# Mutations in a nanobody against a Methylocystaceae STAS domain-containing protein

The target is a STAS domain-containing protein from Methylocystaceae: MITVRLPEILDIRAASPLAAELLHARGNPLTIDASDVAKVGTQCIQVLLSAHATWTADGLPLNVAHPSETLLDALETLGIPFTKISEQESAK

The starting nanobody, numbered sequentially along its chain, is: QVQLVESGGGVVQPGRSLRLSCAASGFLPGVIALGWYRQAPGKQRELVASIETESGATNYADSVKGRFTISRDNSKNTMYLQMNSLKPEDTAVYYCATETLYSGIRGTYWGQGTQVTVSS

This is the structural model for those sequences.
Amino acid sequence: MITVRLPEILDIRAASPLAAELLHARGNPLTIDASDVAKVGTQCIQVLLSAHATWTADGLPLNVAHPSETLLDALETLGIPFTKISEQESAK
Amino acid sequence: QVQLVESGGGVVQPGRSLRLSCAASGFLPGVIALGWYRQAPGKQRELVASIETESGATNYADSVKGRFTISRDNSKNTMYLQMNSLKPEDTAVYYCATETLYSGIRGTYWGQGTQVTVSS
Repeated sequence: MITVRLPEILDIRAASPLAAELLHARGNPLTIDASDVAKVGTQCIQVLLSAHATWTADGLPLNVAHPSETLLDALETLGIPFTKISEQESAK
Repeated sequence: QVQLVESGGGVVQPGRSLRLSCAASGFLPGVIALGWYRQAPGKQRELVASIETESGATNYADSVKGRFTISRDNSKNTMYLQMNSLKPEDTAVYYCATETLYSGIRGTYWGQGTQVTVSS
């Protein structure tokens, strides 16, 4: 099992490094800790969407734990349900 | 994909020694720490020993200081935990872990664990 902790700032510059780190984790059950996220851009949200689709196709769980209010607000603004980036619903 | 595999666990008498091995397969950039953790039944997983890869600094839980030694062999991509003067309270499942920091993103990769049982 693998745990990845997202940095505070997930802007456009973080998109490629995030994708690379998730690629290294591919093939394993994954938990993404999103508790520190204070800034998130659309490109990093696209990476998270793609990652969830990839893990789903692999038949392995990907869960986003402890999503920050900033991340949840960004998803809501974009009209993206949390279930598009995580296997399980977030803890309230 | 990266896999960590522990070996060397077993059943031993108090006062004896064991050496655990952790072999890593696959490439993993940004490794900043290697460590051993343990979890006894009904308890939380705890850090036993760690080594910071750049400084070489080691850290040990107070309960194992002077008895356990963490080491690594970079040529074999393997780390070790030498456990001397084993006590029944050392009984646990031992996990190796690799911590990464890659472009601001922190990850932890875990092995599946190896059982160590210390009993008379």

Every structure and binding effect described here is predicted by computation rather than measured.

## P to G at position 29

Following P to G at position 29, predicted binding is reduced. In CDR1, the binder's first variable loop, P29 rests against target H24, whereas the mutant has no reliable placement. Glycine probably gives up both packing surface and loop rigidity. The starting design remains the running best.

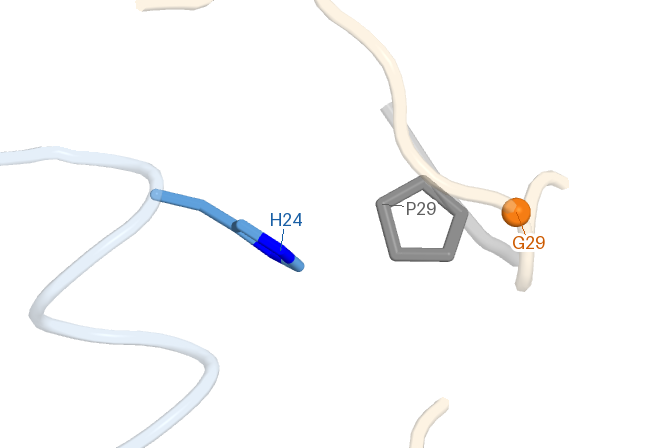
P to G at position 29 beside target H24, with the old side chain gray, the new residue orange and the target blue. These views use one predicted model apiece and draw its polar contacts as dashes; the text follows the consensus of the predictions, so the two can differ.

## Y to N at position 109

With Y to N at position 109 in place, modelled binding is much weaker than for the running best. Y109, in the binder's CDR3 loop, packs against target I2. The mutant cannot be positioned with confidence, perhaps because small, polar asparagine covers that hydrophobic side chain poorly.

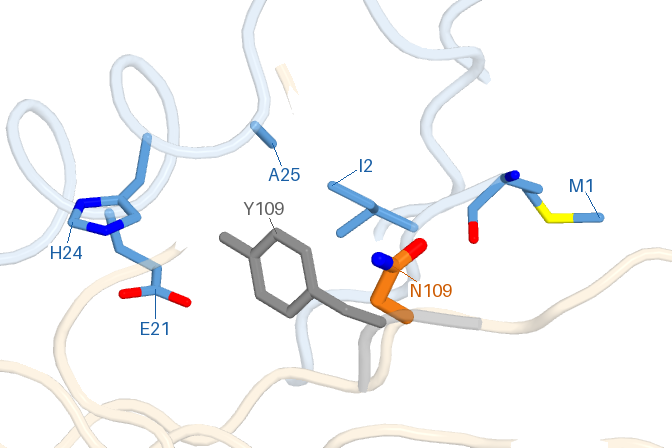
Y to N at position 109, with target I2, E21, H24 and A25.

## I to Y at position 105

Relative to the running best, I to Y at position 105 weakens the predicted association. Binder I105, in CDR3, nestles among target P7, P17, L18 and E21. No convincing complex emerges with tyrosine, whose ring may be too bulky for this largely nonpolar patch.

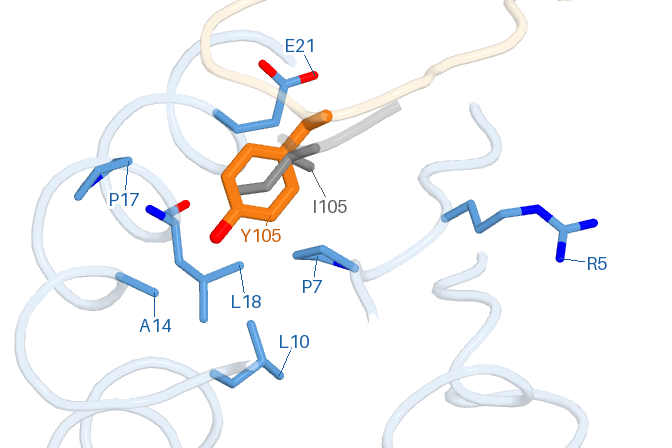
I to Y at position 105 among target P7, P17, L18 and E21.

## T to E at position 108

Following T to E at position 108, predicted binding is enhanced. Both residues make the same backbone hydrogen bond from CDR3 to T3 on a target strand, so the contacts do not explain the gain. This mutant becomes the running best.

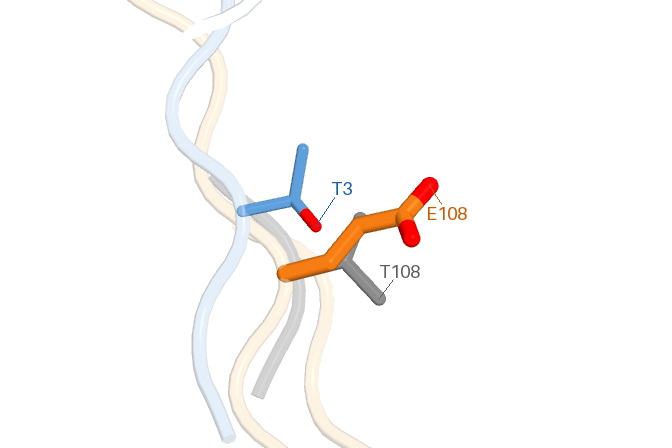
T to E at position 108 beside target T3.

## L to H at position 28, I to V at 105, E to Q at 108

With these three mutations in place, computed binding is much weaker than for the running best. Beforehand, binder L28 in CDR1 lies against target H24, I105 occupies the patch around target L18, and E108 pairs with the backbone of target T3. The mutant's placement is uncertain. Lost hydrophobic packing is plausible, but no single mutation can be blamed.

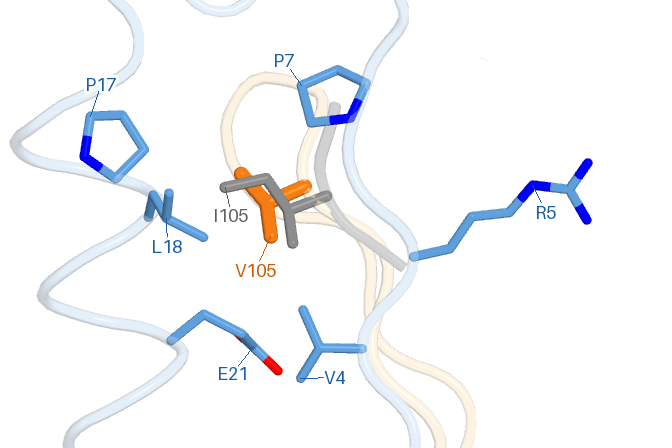
I to V at position 105 among target P7, P17, L18 and E21.

## T to N at position 100

Relative to the running best, T to N at position 100 greatly weakens the modelled association. Binder T100 only grazes target E21, yet asparagine leaves no dependable binding arrangement. So slight a contact does not explain the loss; threonine may help to shape CDR3.

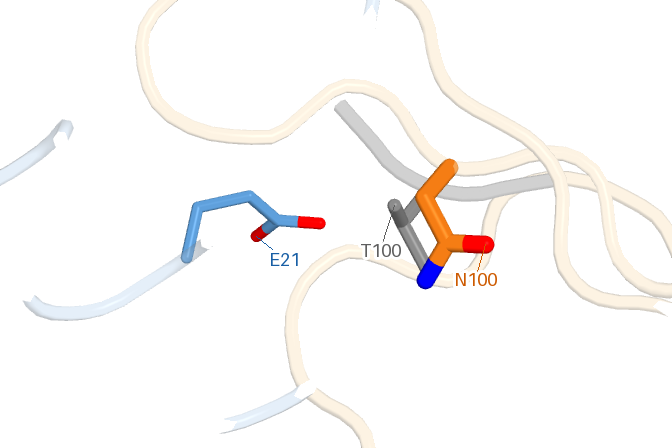
T to N at position 100, overlaid on the earlier pose near target E21.

## Y to I at position 102, R to F at 106, Y to F at 109

Following these three mutations, predicted binding is sharply reduced. In the running best, Y102 brushes target A20 and E21, while R106 packs against target R5 and pairs with its backbone. Binder Y109 contacts target I2 and H24 and hydrogen-bonds to E21. The mutant has no trustworthy pose. Phenylalanine lacks the hydroxyl for that last bond, although the other changes may matter as much.

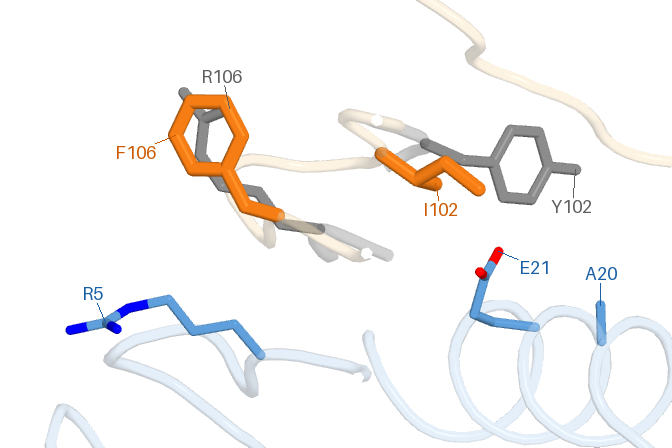
R to F at position 106 and Y to I at 102, overlaid on the earlier pose with target R5, A20 and E21.

## Y to K at position 109

With Y to K at position 109 in place, binding is expected to be much weaker than for the running best. The ring that meets target I2, H24 and E21 is gone, and no clear pose remains. Lysine could in principle pair with E21, so this result, like that for asparagine, suggests a need for tyrosine's broad packing surface.

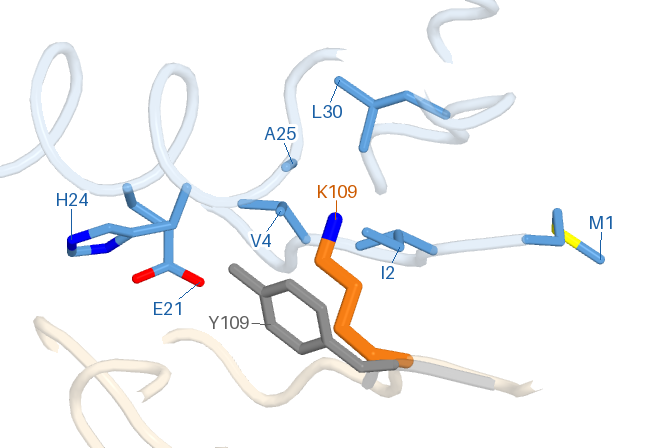
Y to K at position 109, overlaid on the earlier pose with target I2, E21 and H24.

## G to L at position 104

Relative to the running best, G to L at position 104 greatly weakens the computed association. Binder G104 makes only glancing contact with target P7, and the mutant cannot be placed reliably. A large side chain may crowd the interface or distort CDR3 next to I105.

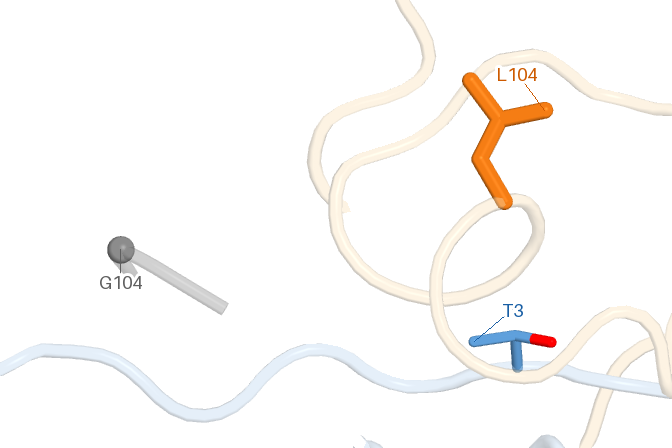
G to L at position 104, overlaid on the earlier pose with target T3.

## Y to R at position 102

Following Y to R at position 102, predicted binding is enhanced. Where tyrosine only skims A20 and E21 on the target helix, arginine forms a salt bridge with E21. Binder Y109 loses its hydrogen bond to E21 but gains packing against target A25. The charge pairing probably outweighs the lost bond, and R102 joins E108 in the running best.

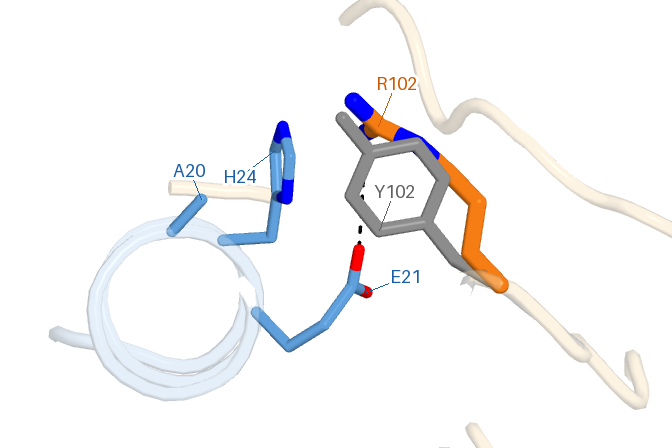
Y to R at position 102, with target A20, E21 and H24.

## P to Q at position 29, I to D at 105, R to E at 106

With these three mutations in place, modelled binding is much weaker than for the running best. They replace the proline against target H24, the isoleucine in the nonpolar patch and the arginine paired with the backbone of target R5. No credible complex results. Burying aspartate's charge is a likely cost, although this mutant does not isolate it.

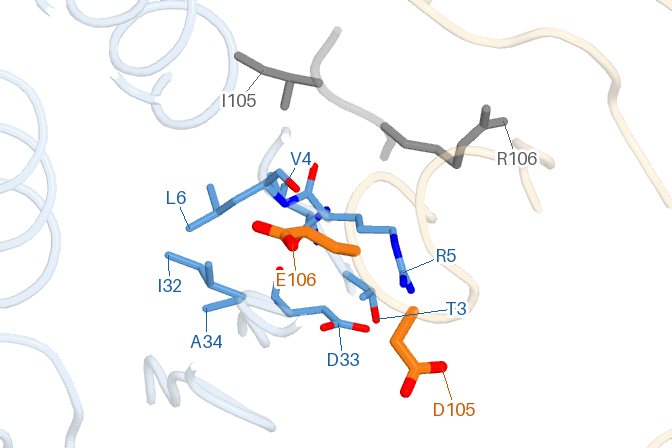
I to D at position 105 and R to E at 106, overlaid on the earlier pose with target residues including V4, R5 and D33.

## G to M at position 104, E to D at 108, Y to H at 109

Relative to the running best, these three mutations greatly weaken the predicted association. Beforehand, binder G104 lightly touches target R5 and P7, E108 bonds to the backbone of target T3, and Y109 lies against target I2 and A25. The mutant's pose is unresolved. Bulk at 104 and loss of tyrosine at 109 are both suspects, given the earlier single mutants.

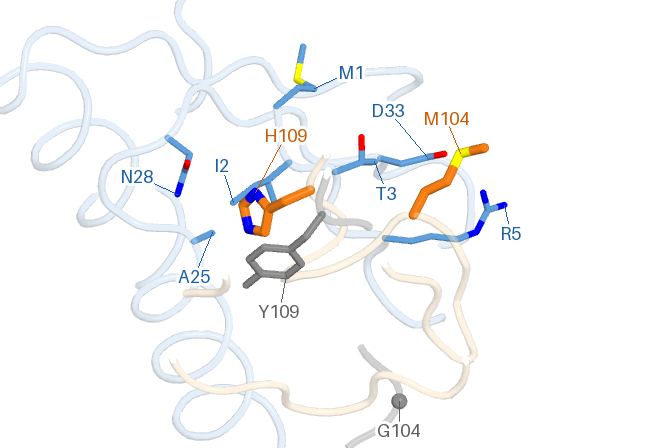
G to M at position 104 and Y to H at 109, overlaid on the earlier pose with target I2, R5 and A25.

## G to S at position 104, G to T at 107, E to T at 108

Following these three mutations, computed binding is enhanced. Binder G107 scarcely reaches target T3 and V4, whereas T107 packs against V4 and hydrogen-bonds to E21, roles suited to threonine's methyl and hydroxyl groups. S104 just brushes target P7, and T108 keeps the backbone bond to target T3.

Elsewhere, binder framework residue W110 gains packing against target M1 and I2 and a hydrogen bond to T3, while binder Q1 and V2 lose contacts with target H24, R26 and N28. T107 is a plausible source of the gain, but its effect is not isolated. All three mutations carry forward.

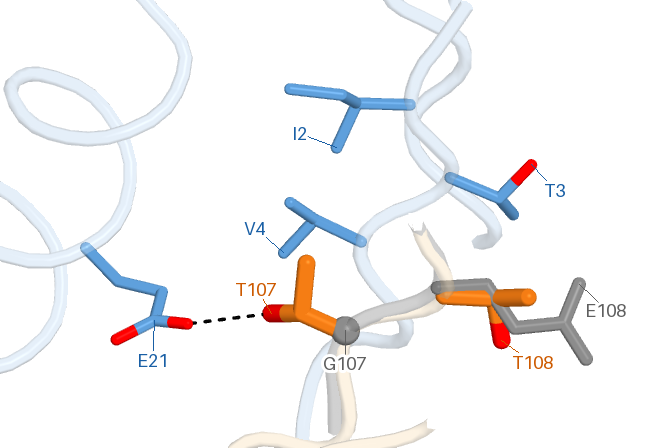
G to T at position 107 and E to T at 108, with target I2, T3, V4 and E21.

## R to H at position 102, S to V at 103, T to N at 108

With these three mutations in place, predicted binding is much weaker than for the running best. Binder H102 trades the salt bridge for a hydrogen bond to target E21 and packing against P17 and E21. V103, like serine, contacts target P17, and N108 retains the backbone bond.

Binder T107 loses its bond to E21, and W110 its contacts with target I2 and T3. Together these losses seem to outweigh new contacts made by binder V2, P29 and S104.

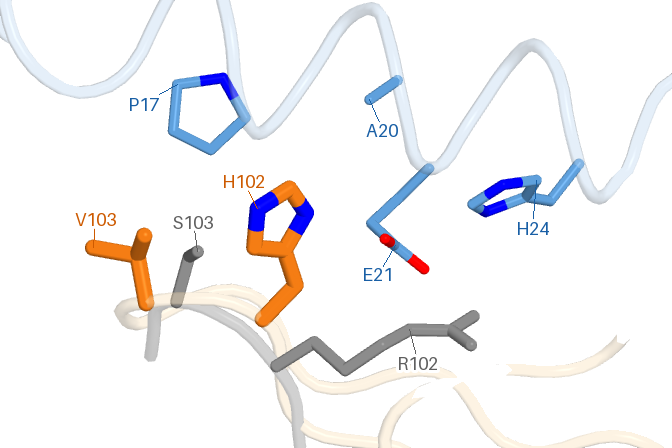
R to H at position 102 and S to V at 103, with target P17, A20, E21 and H24.

## I to E at position 105

Relative to the running best, I to E at position 105 greatly weakens the modelled association. Isoleucine's packing against target P7, P17, L18 and E21 gives way to an uncertain pose. Glutamate would put a negative charge among nonpolar groups and beside E21, which is probably unfavorable on both counts.

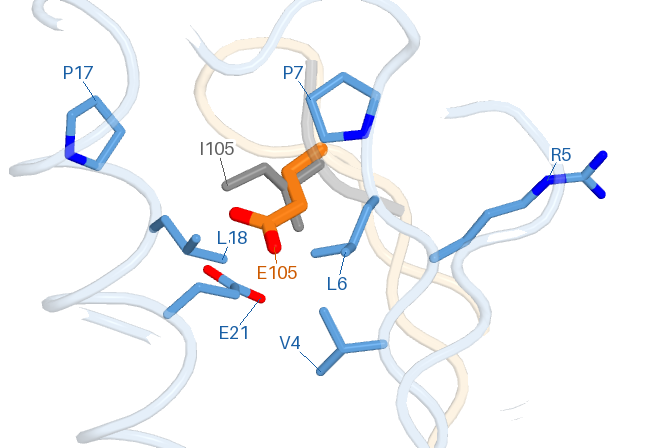
I to E at position 105, overlaid on the earlier pose with target P7, P17, L18 and E21.

## T to Q at position 108

Following T to Q at position 108, predicted binding is reduced. The backbone bond to target T3 persists, but binder I105 loses contact with target P17, and W110 with target I2. The effect appears indirect. Length alone is an unlikely cause, since similarly sized glutamate is favored in the starting design.

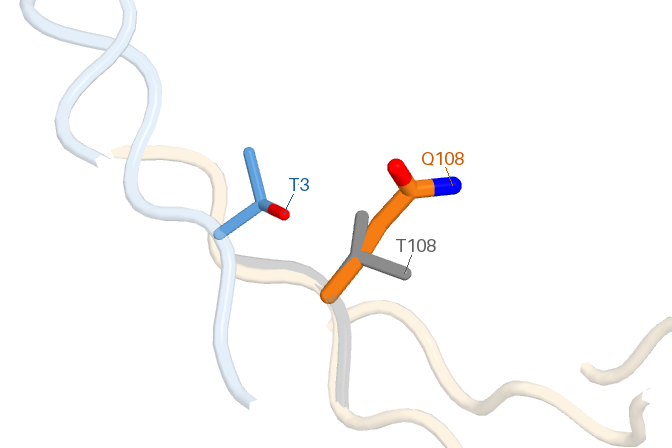
T to Q at position 108 beside target T3.

## R to N at position 102

With R to N at position 102 in place, computed binding is weaker than for the running best. A neutral hydrogen bond replaces the salt bridge to target E21, and binder W110 loses its contacts with target I2 and T3. New contacts from binder P29, T100 and S104 apparently do not compensate, which suggests that the positive charge matters.

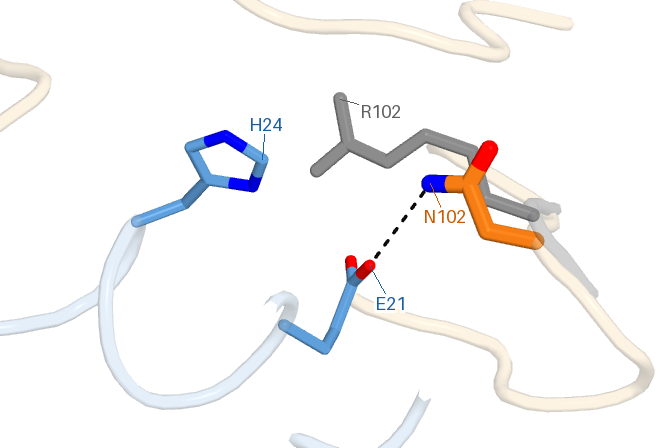
R to N at position 102, with target E21 and H24.

## What this target wants from a binder

The best design overall, predicted to bind much more strongly than the start, carries Y to R at position 102, G to S at 104 and G to T at 107: QVQLVESGGGVVQPGRSLRLSCAASGFLPGVIALGWYRQAPGKQRELVASIETESGATNYADSVKGRFTISRDNSKNTMYLQMNSLKPEDTAVYYCATETLRSSIRTTYWGQGTQVTVSS

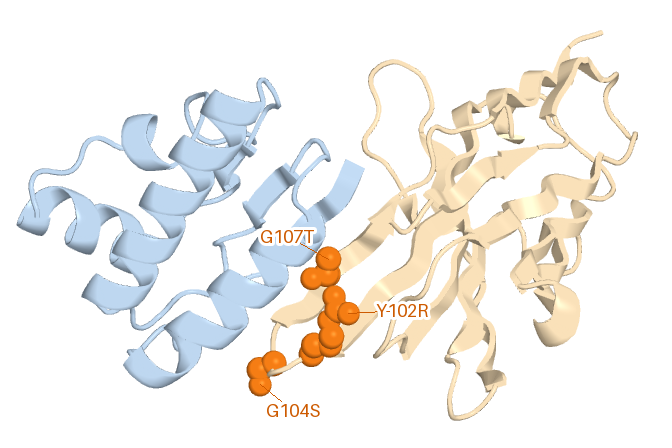
The final complex, with the target pale blue, the binder pale orange and side chains that differ from the start as orange spheres.

The predictions favor a binder that pairs with the target's first strand while reaching onto the neighboring helix. The backbones of binder R106, T108 and W110 bond to target R5, T3 and M1, respectively. Packing comes from isoleucine at 105 against target P7, P17 and L18, serine at 103 against P17, and the aromatic Y109 and W110 around target I2. Target E21 is best met by arginine at 102, accompanied by a hydrogen bond from threonine at 107.

The predictions also favor keeping binder P29, T100 and a small residue at 104. They disfavor acidic residues or tyrosine at 105, asparagine or lysine at 109, and loss of the charge at 102. Glutamine at 108 is disfavored too, showing that a side chain can matter even where the contact runs through the backbone.